Designing a nanobody against a GntR family regulator

The target is a bacterial regulatory protein of the GntR family, from Bacillota.

Target sequence: MFFIDTLSEVPIYTQICNGIIKEIAEGNLKNGDELPSVRQLAKDFGINPMTVNKAYGILKSENIIEIDRRIGSIVYVRCTKKILKT

Starting nanobody, numbered sequentially along the chain: QVQLVESGGGSVQAGGSLRLSCAASGSTSSIVATGWYRQAPGKQRELVAAIYRNGITRYADFVKGRFTISRDNAKNTVYLQMNSLKPEDTAVYYCKASAYNDGGSLDNIKYWGQGTQVTVSS

Modelled complex:
């Protein structure tokens, strides 16, 4: 289960990145699976949308997710790396 | 700005109960999560229980159903009901709040209370 702990001292964008990577490593997220939009995730957890955008930008730059901006910025898993379960 | 004041600590015999209160004042509508932490001498501060704006609650494994976190929005107060207390529960208990920050920071603002002592004797 993907969870953001706003009480934690771990930066929120780090939690988002690590949470998504962990879900992929555990097989709970697979290539082609859609992720929440920046706005949706920010609203659900009471966090700044710019923080979510930073985390998604990092994941995209690491080739873990893709953002399709042509149709309302759909975010989905497209991981070209092998992620080992911790 | 948010201020947190804990109360309800004290001394109790093993097996007893205490209820801690964390009263919030100031910009309380910005609070998205409130948690109780504890710190025993020589140990690191650790999460005890948390309640989030969406109603989700979390408990540390050592709680094992003995503690219940709850919230009274009308009083801007979060409670920790502690039952079946053990000597190892002896610690200073701190309230922590996370507040939404739309002022350019990438992270929420964290606030701490002053702490309240809980002592459980054998």
């Amino acid at each position: 289960m993907f969870f953001i702990d706003t009480l934690s001292e771990v930066p929120i964008y780090t939690q988002i990145c690590n949470g998504i990577i962990k879900e992929i490593a555990e097989g709970n997220l697979k290539n082609g699976d859609e992720l929440p939009s920046v706005r949706q995730l920010a609203k659900d957890f009471g966090i700044n949308p710019m923080t979510v955008n930073k985390a998604y930008g990092i994941l995209k730059s690491e080739n873990i997710i893709e953002i399709d901006r042509r149709i309302g910025s759909i975010v989905y898993v497209r991981c070209t790396k092998k992620i080992l379960k911790t | 700005q948010v201020q947190l004041v804990e109360s309800g600590g004290g001394s109790v015999q093993a097996g007893g109960s205490l209820r801690l209160s964390c009263a919030a004042s100031g910009s309380t509508s910005s609070i998205v999560a409130t948690g109780w932490y504890r710190q025993a001498p020589g140990k690191q501060r650790e999460l005890v229980a948390a309640i989030y704006r969406n109603g989700i609650t979390r408990y540390a494994d050592f709680v094992k159903g003995r503690f219940t976190i709850s919230r009274d929005n009308a009083k801007n107060t979060v409670y920790l009901q502690m039952n079946s207390l053990k000597p190892e529960d002896t610690a200073v208990y701190y309230c922590k709040a996370s507040a939404y920050n739309d002022g350019g920071s990438l992270d929420n603002i964290k606030y701490w209370g002053q702490g309240t002592q809980v002592t459980v004797s054998s």

All structures and binding effects here are predictions from computer models, not measurements.

Is it true that Y52->N/R58->L/K110->Y would leave predicted binding unaffected? In the nanobody's CDR2, Y52 lies against target F3 and L7 and hydrogen-bonds to D5, while R58 meets F3 and forms a salt bridge with D5. K110, in CDR3, rests on target L7. No, predicted binding drops sharply, and the nanobody cannot be placed reliably. Removing both partners of D5 may contribute.

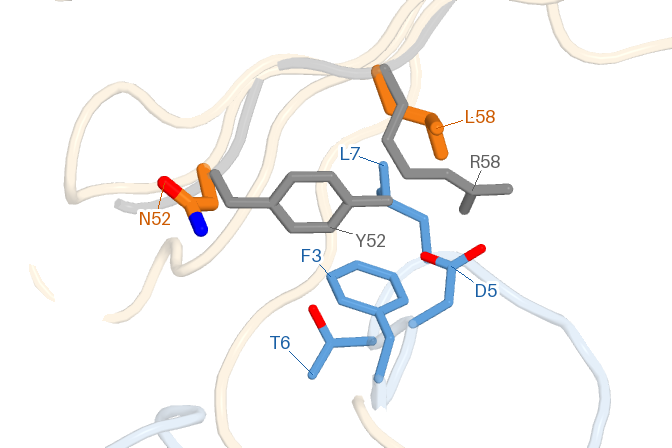
Y52->N/R58->L laid onto the earlier pose near target F3, D5 and L7, with old side chains gray, new ones orange and target residues blue. Only one of the repeated predictions is pictured each time, with dashes for its possible hydrogen bonds; the description keeps to bonds found in a majority of the models.

Should I expect Y52->N/S98->L/L106->W to boost binding? Besides Y52, this edits CDR3, where S98 hydrogen-bonds to the backbone of target T6 and L106 leans on target M50 and K54. No, expect a steep decline, with no dependable binding geometry. Leucine cannot supply serine's hydroxyl, and tryptophan may be too bulky.

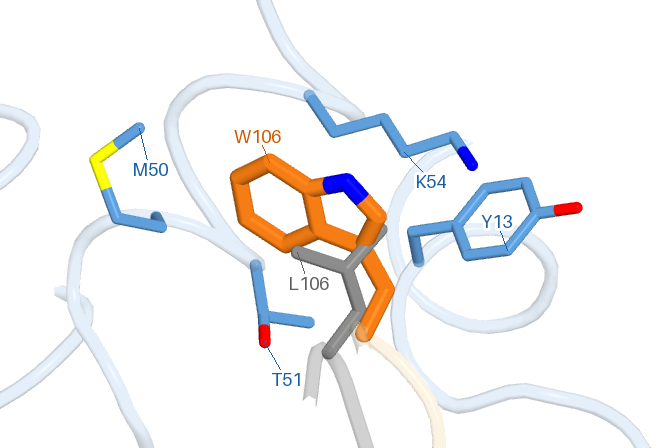
L106->W beside target Y13, M50, T51 and K54.

Is T28->I/R53->L/I56->R an upgrade? None of these residues, one in CDR1 and two in CDR2, touches the target consistently. Yes, a predicted upgrade, and it becomes the current lead. R56 now lies against target F3, L53 brushes target K43 through G46, and I28 makes no lasting contact. Arginine's long side chain can cover an aromatic ring, which may help.

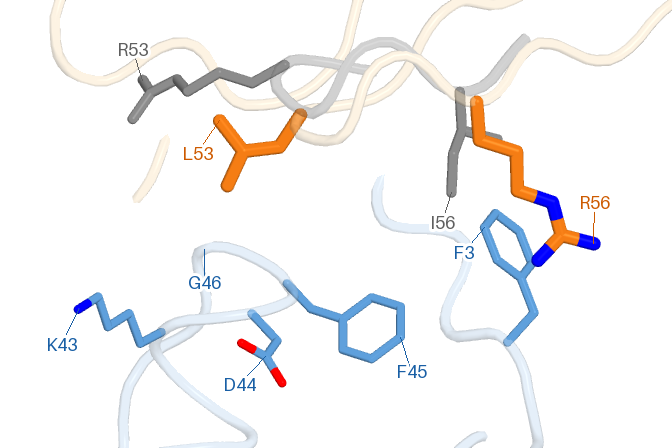
R53->L/I56->R beside target F3 and K43 through G46.

Is it true that R58->P/L106->F/D107->L would leave modelled binding unchanged? R58 pairs with target D5, L106 covers target M50 and K54, and D107 grazes target P11, I12 and T51. No, modelled binding falls far below the current lead, and the placement becomes uncertain. Proline could distort the strand following CDR2, though the other edits may also hurt.

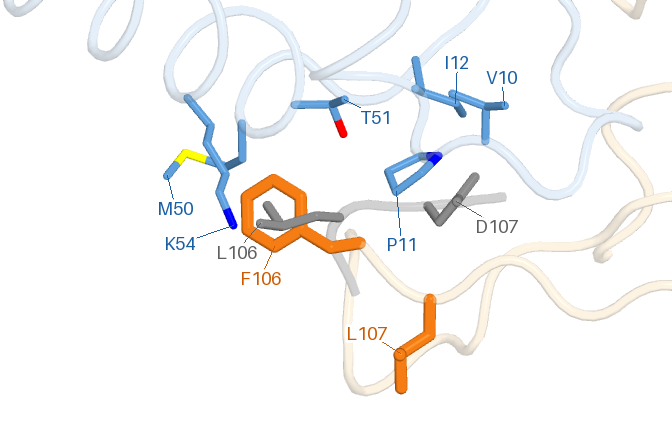
L106->F/D107->L near target P11, I12, M50 and K54.

Should I expect stronger binding from T34->G/K110->Q? Both sit by target L7, T34 touching it lightly and K110 more fully. No, expect a large decline, and no trustworthy complex emerges. Glycine may loosen the end of CDR1, and glutamine offers leucine less hydrocarbon than lysine does.

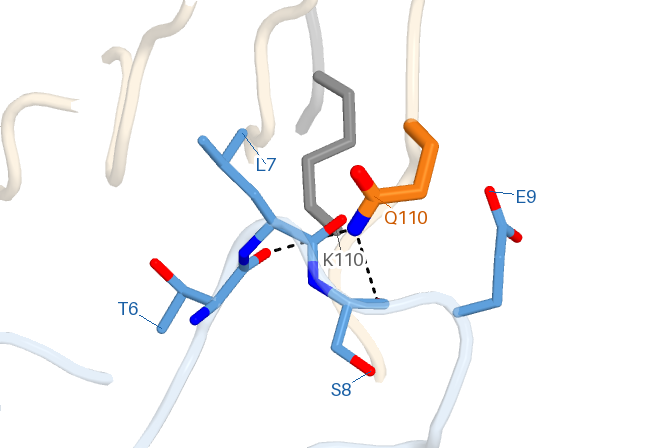
K110->Q beside target T6 through E9.

Is Y52->R/K96->Q/L106->Q an upgrade? Y52 covers target F3, D5 and L7, and L106 meets target M50 and K54. K96, at the base of CDR3, hydrogen-bonds to the backbone of target L7 and pairs with E9. No, a major predicted downgrade, with no settled placement. Losing both an aromatic ring and a charge pair around L7 is a plausible cause.

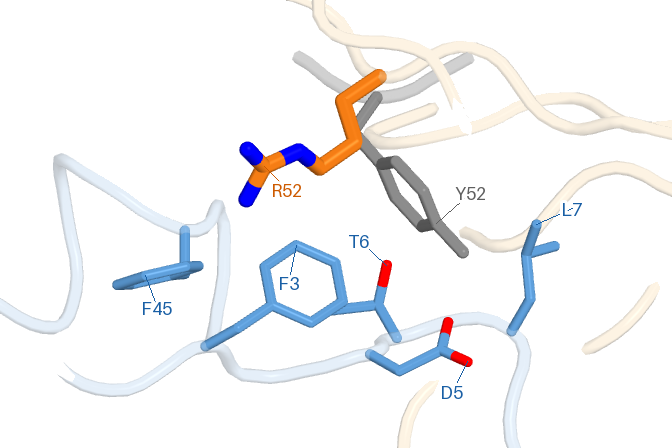
Y52->R laid onto the earlier pose near target F3, D5 and L7.

Is it true that Y100->Q/K110->E would make no difference to predicted binding? Y100, in CDR3, lies against target I47 and N48, and K110 against target L7. No, predicted binding drops steeply, and the model finds no convincing fit. Glutamine lacks tyrosine's flat face, and glutamate might be repelled by nearby target E9.

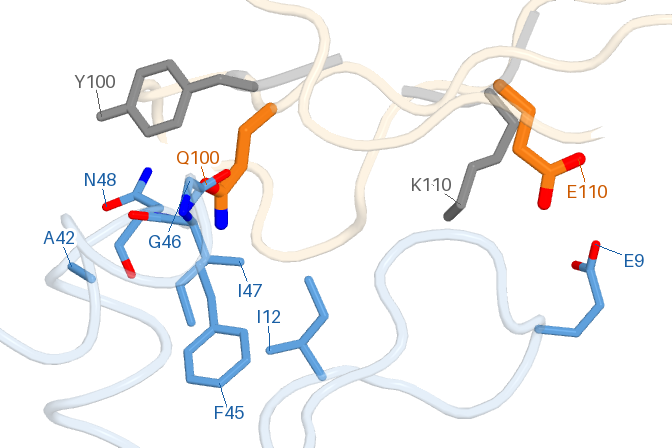
Y100->Q/K110->E laid onto the earlier pose near target E9, I47 and N48.

Should I expect Y52->P/Y100->K to improve binding? These tyrosines cover separate target patches, F3, D5 and L7 for the first and I47 and N48 for the second. No, expect a sharp decline. P52 loses steady contact and K100 only skims target G46 and I47. Nanobody V32 also leaves target G46, and R56 leaves F3, suggesting that the rings help seat their neighbors.

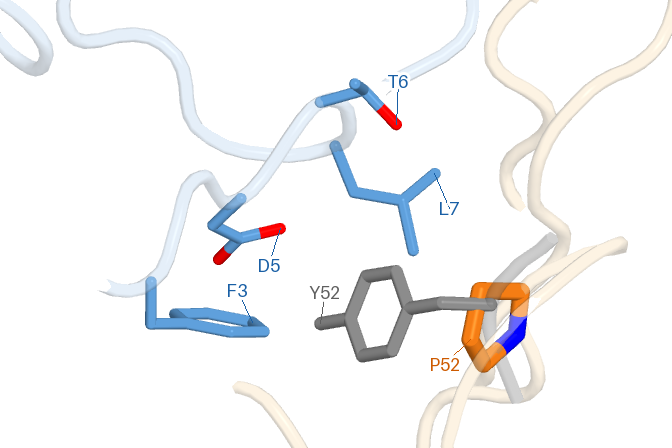
Y52->P beside target F3, D5, T6 and L7.

Is S105->P/L106->S an upgrade? In CDR3, S105 grazes target N48, while L106 covers target M50 and K54 and hydrogen-bonds to T51 through its backbone. Yes, a predicted upgrade, carried forward as the current lead. P105 takes over the contact with M50, both new residues make backbone hydrogen bonds to T51, and nanobody G104 gains one to N48. Proline may stiffen the loop in a shape that suits this helix.

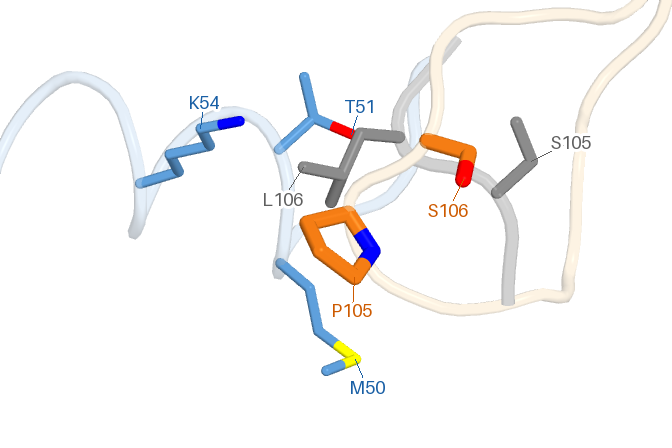
S105->P/L106->S beside target M50, T51 and K54.

Is it true that Y52->W/R58->Y/Y100->V would leave expected binding as it is? Y52 and R58 share target F3 and D5, and Y100 covers target I47 and N48. No, expected binding falls greatly. W52 keeps F3 and hydrogen-bonds to T6, but gives up L7 and the hydrogen bond to D5. Y58 has no steady contact, V100 merely brushes target G46, and nanobody N108 loses its hydrogen bond to G46. Aromatic character alone seems insufficient here.

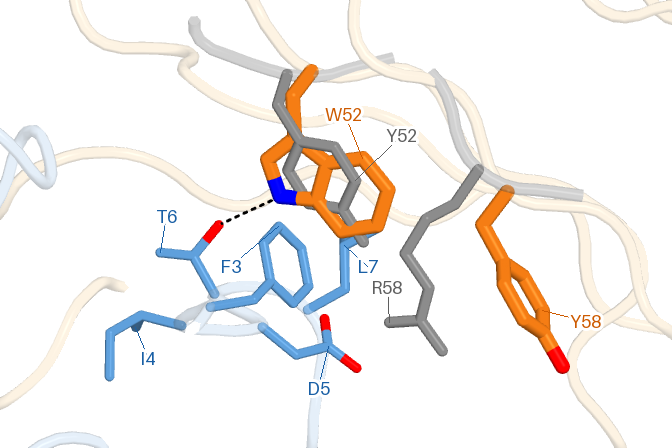
Y52->W/R58->Y beside target F3 through L7.

Should I expect a boost from A33->W/Y52->M/Y100->H? A33, in CDR1, sits against target L7 alongside Y52, and Y100 meets target I47 and N48. No, expect a large decline, with the binding geometry unresolved. Tryptophan probably crowds the space that alanine leaves for L7, though both tyrosines are lost too.

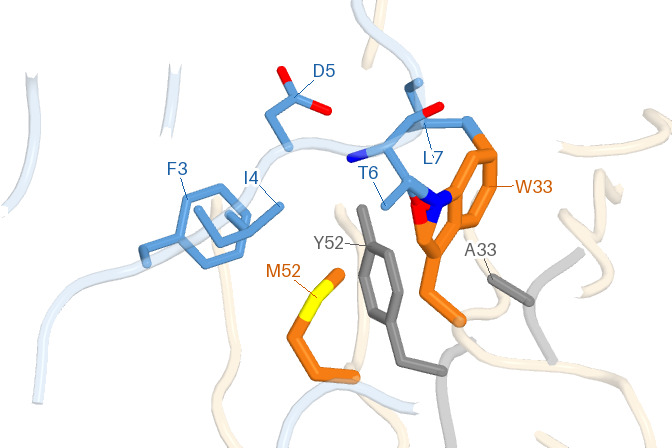
A33->W/Y52->M beside target F3 through L7.

Is L53->R/R58->V/S106->R an upgrade? L53 skims target K43 through G46, R58 engages target F3 and D5, and S106 bonds to target T51 through its backbone. No, a big predicted downgrade. R106 keeps that bond and nanobody S98 gains one to target T6, but R53 loses contact, V58 scarcely reaches F3, and Y52 draws back from D5 and L7. The damage appears to center on CDR2.

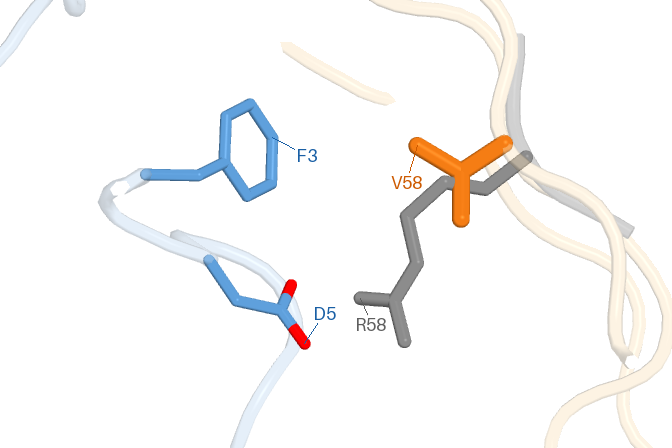
R58->V beside target F3 and D5.

Is it true that N54->R/D102->S/G103->D would leave predicted binding unaffected? N54, in CDR2, has no steady partner, and the two CDR3 residues only graze target N48. No, predicted binding rises, making this the current lead. R54 lightly touches target D44, and D103 still grazes N48. S102 gains a backbone hydrogen bond to N48 as G104 loses its own. L53 settles against target F45 and P105 against target K54, so a snugger overall fit may explain the gain.

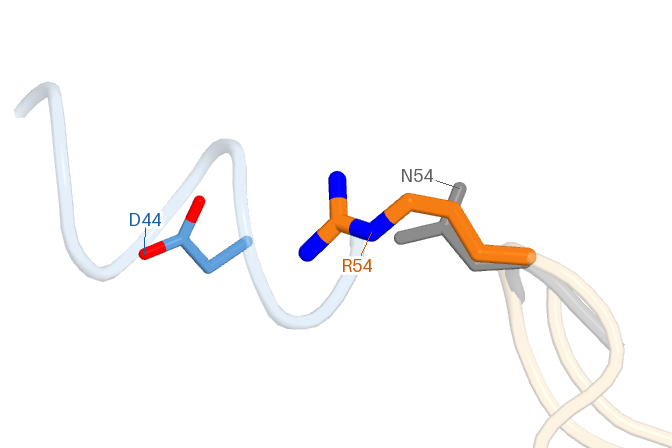
N54->R beside target D44.

Should I expect V32->T/P105->F/N108->L to strengthen binding? V32 rests on target G46 and P105 on target M50 and K54, while N108 meets target I12 and hydrogen-bonds to the backbone of G46. No, expect a steep decline. T32 hydrogen-bonds to target T6 and L108 touches T6 and I12, but the bond to G46 is gone and F105 has no lasting contact. L53, S98 and Y100 also lose contacts, suggesting that the loops shift.

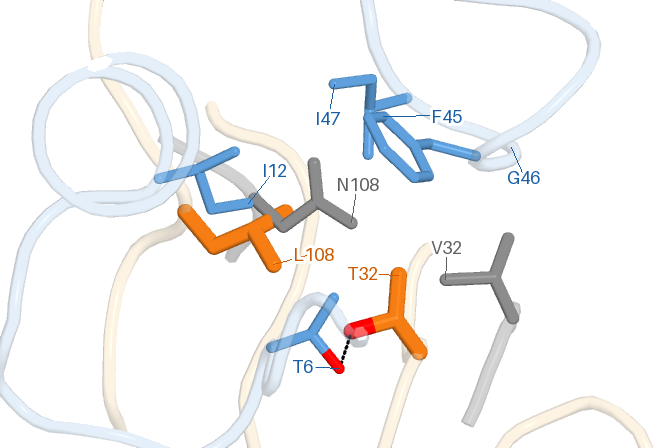
V32->T/N108->L beside target T6, I12 and G46.

Is G35->L/G104->L/N108->V an upgrade? G35 lies just within reach of target L7, G104 skims target N48 and M50, and N108 links target I12 and G46. No, a severe predicted downgrade, with no reliable placement. The glycine sites may lack room for leucine, and valine's side chain cannot hydrogen-bond.

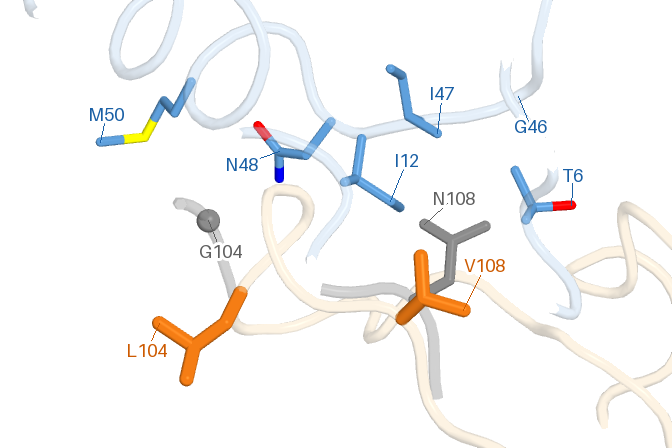
G104->L/N108->V laid onto the earlier pose near target I12, G46, N48 and M50.

Is it true that R58->M/A97->V would leave modelled binding unchanged? R58 touches target F3 and pairs with D5, while A97 grazes target L7. Yes, modelled binding is essentially unaffected, and the current lead stays. M58 keeps F3 without the salt bridge, and V97 still only grazes L7. A long, flexible side chain reaching F3 may matter more than the charge.

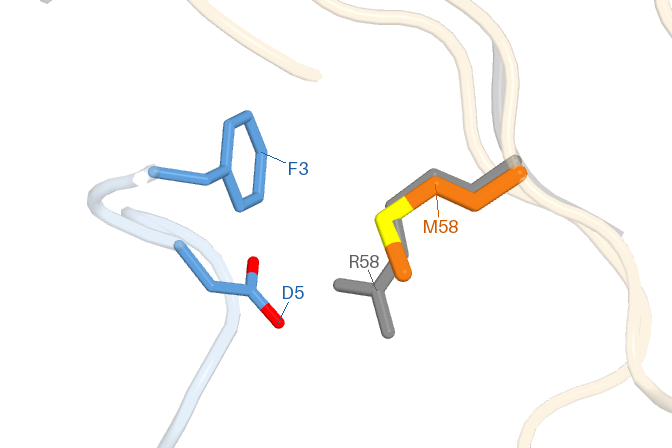
R58->M beside target F3 and D5.

Should I expect L53->R/R54->N/P105->Y to boost binding? L53 lies against target F45, R54 brushes target D44, and P105 covers target M50 and K54 while bonding to T51. No, expect a large decline. N54 still brushes D44, but R53 loses contact and Y105 only skims the target helix, without the bond to T51. V32 and Y52 lose contacts too. Compact nonpolar residues seem to suit 53 and 105 better.

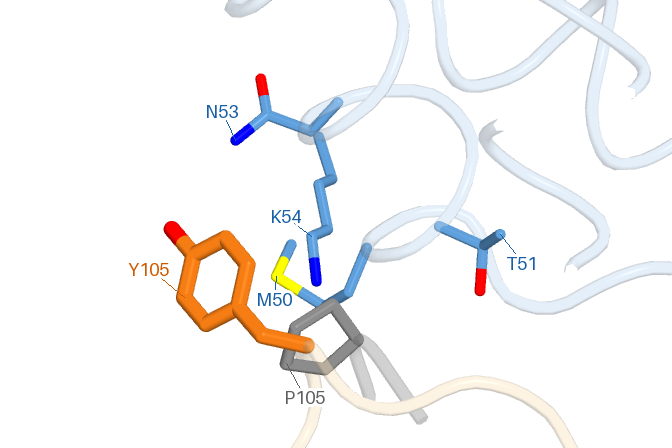
P105->Y beside target M50, T51, N53 and K54.

The best design overall combines T28->I/R53->L/I56->R, S105->P/L106->S and N54->R/D102->S/G103->D. It is predicted to bind far better than the start, with a confidently modelled interface.

Final sequence: QVQLVESGGGSVQAGGSLRLSCAASGSISSIVATGWYRQAPGKQRELVAAIYLRGRTRYADFVKGRFTISRDNAKNTVYLQMNSLKPEDTAVYYCKASAYNSDGPSDNIKYWGQGTQVTVSS

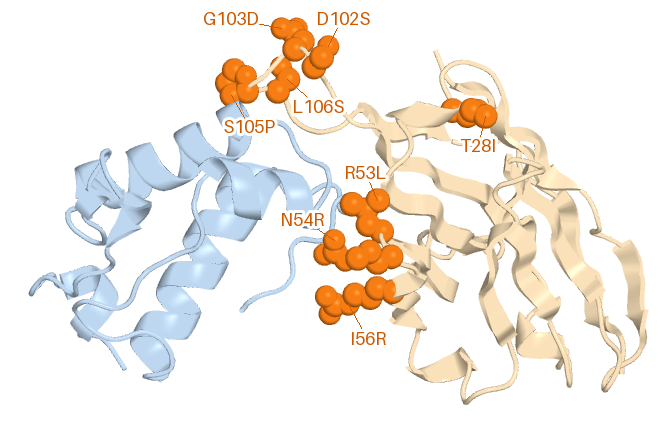
The final complex, with the target pale blue, the nanobody pale orange and side chains that differ from the start as orange spheres.

Because every candidate combines edits, preferences at single positions remain inferences. Around target F3 through E9, the predictions favor tyrosine at nanobody 52, long side chains at 56 and 58, and a small alanine at 33. They also favor serine at 98 and lysine at 96 for hydrogen bonds to the target backbone, with K96 pairing with E9 and K110 covering L7.

Around target F45 through N48, they favor nonpolar V32 and L53, the ring of Y100, backbone hydrogen bonds from 101 and 102, and a polar N108, which joins D107 against target I12. At target M50, T51 and K54, they favor proline at 105 followed by a small serine, both bonding through the backbone.

The predictions argue against replacing either tyrosine or either lysine, putting arginine at 53, adding bulk at 33, 35 or 104 through 106, or making 108 hydrophobic. The modelled gains come from editing residues that barely meet the target and reshaping the tip of CDR3, while keeping the central contacts.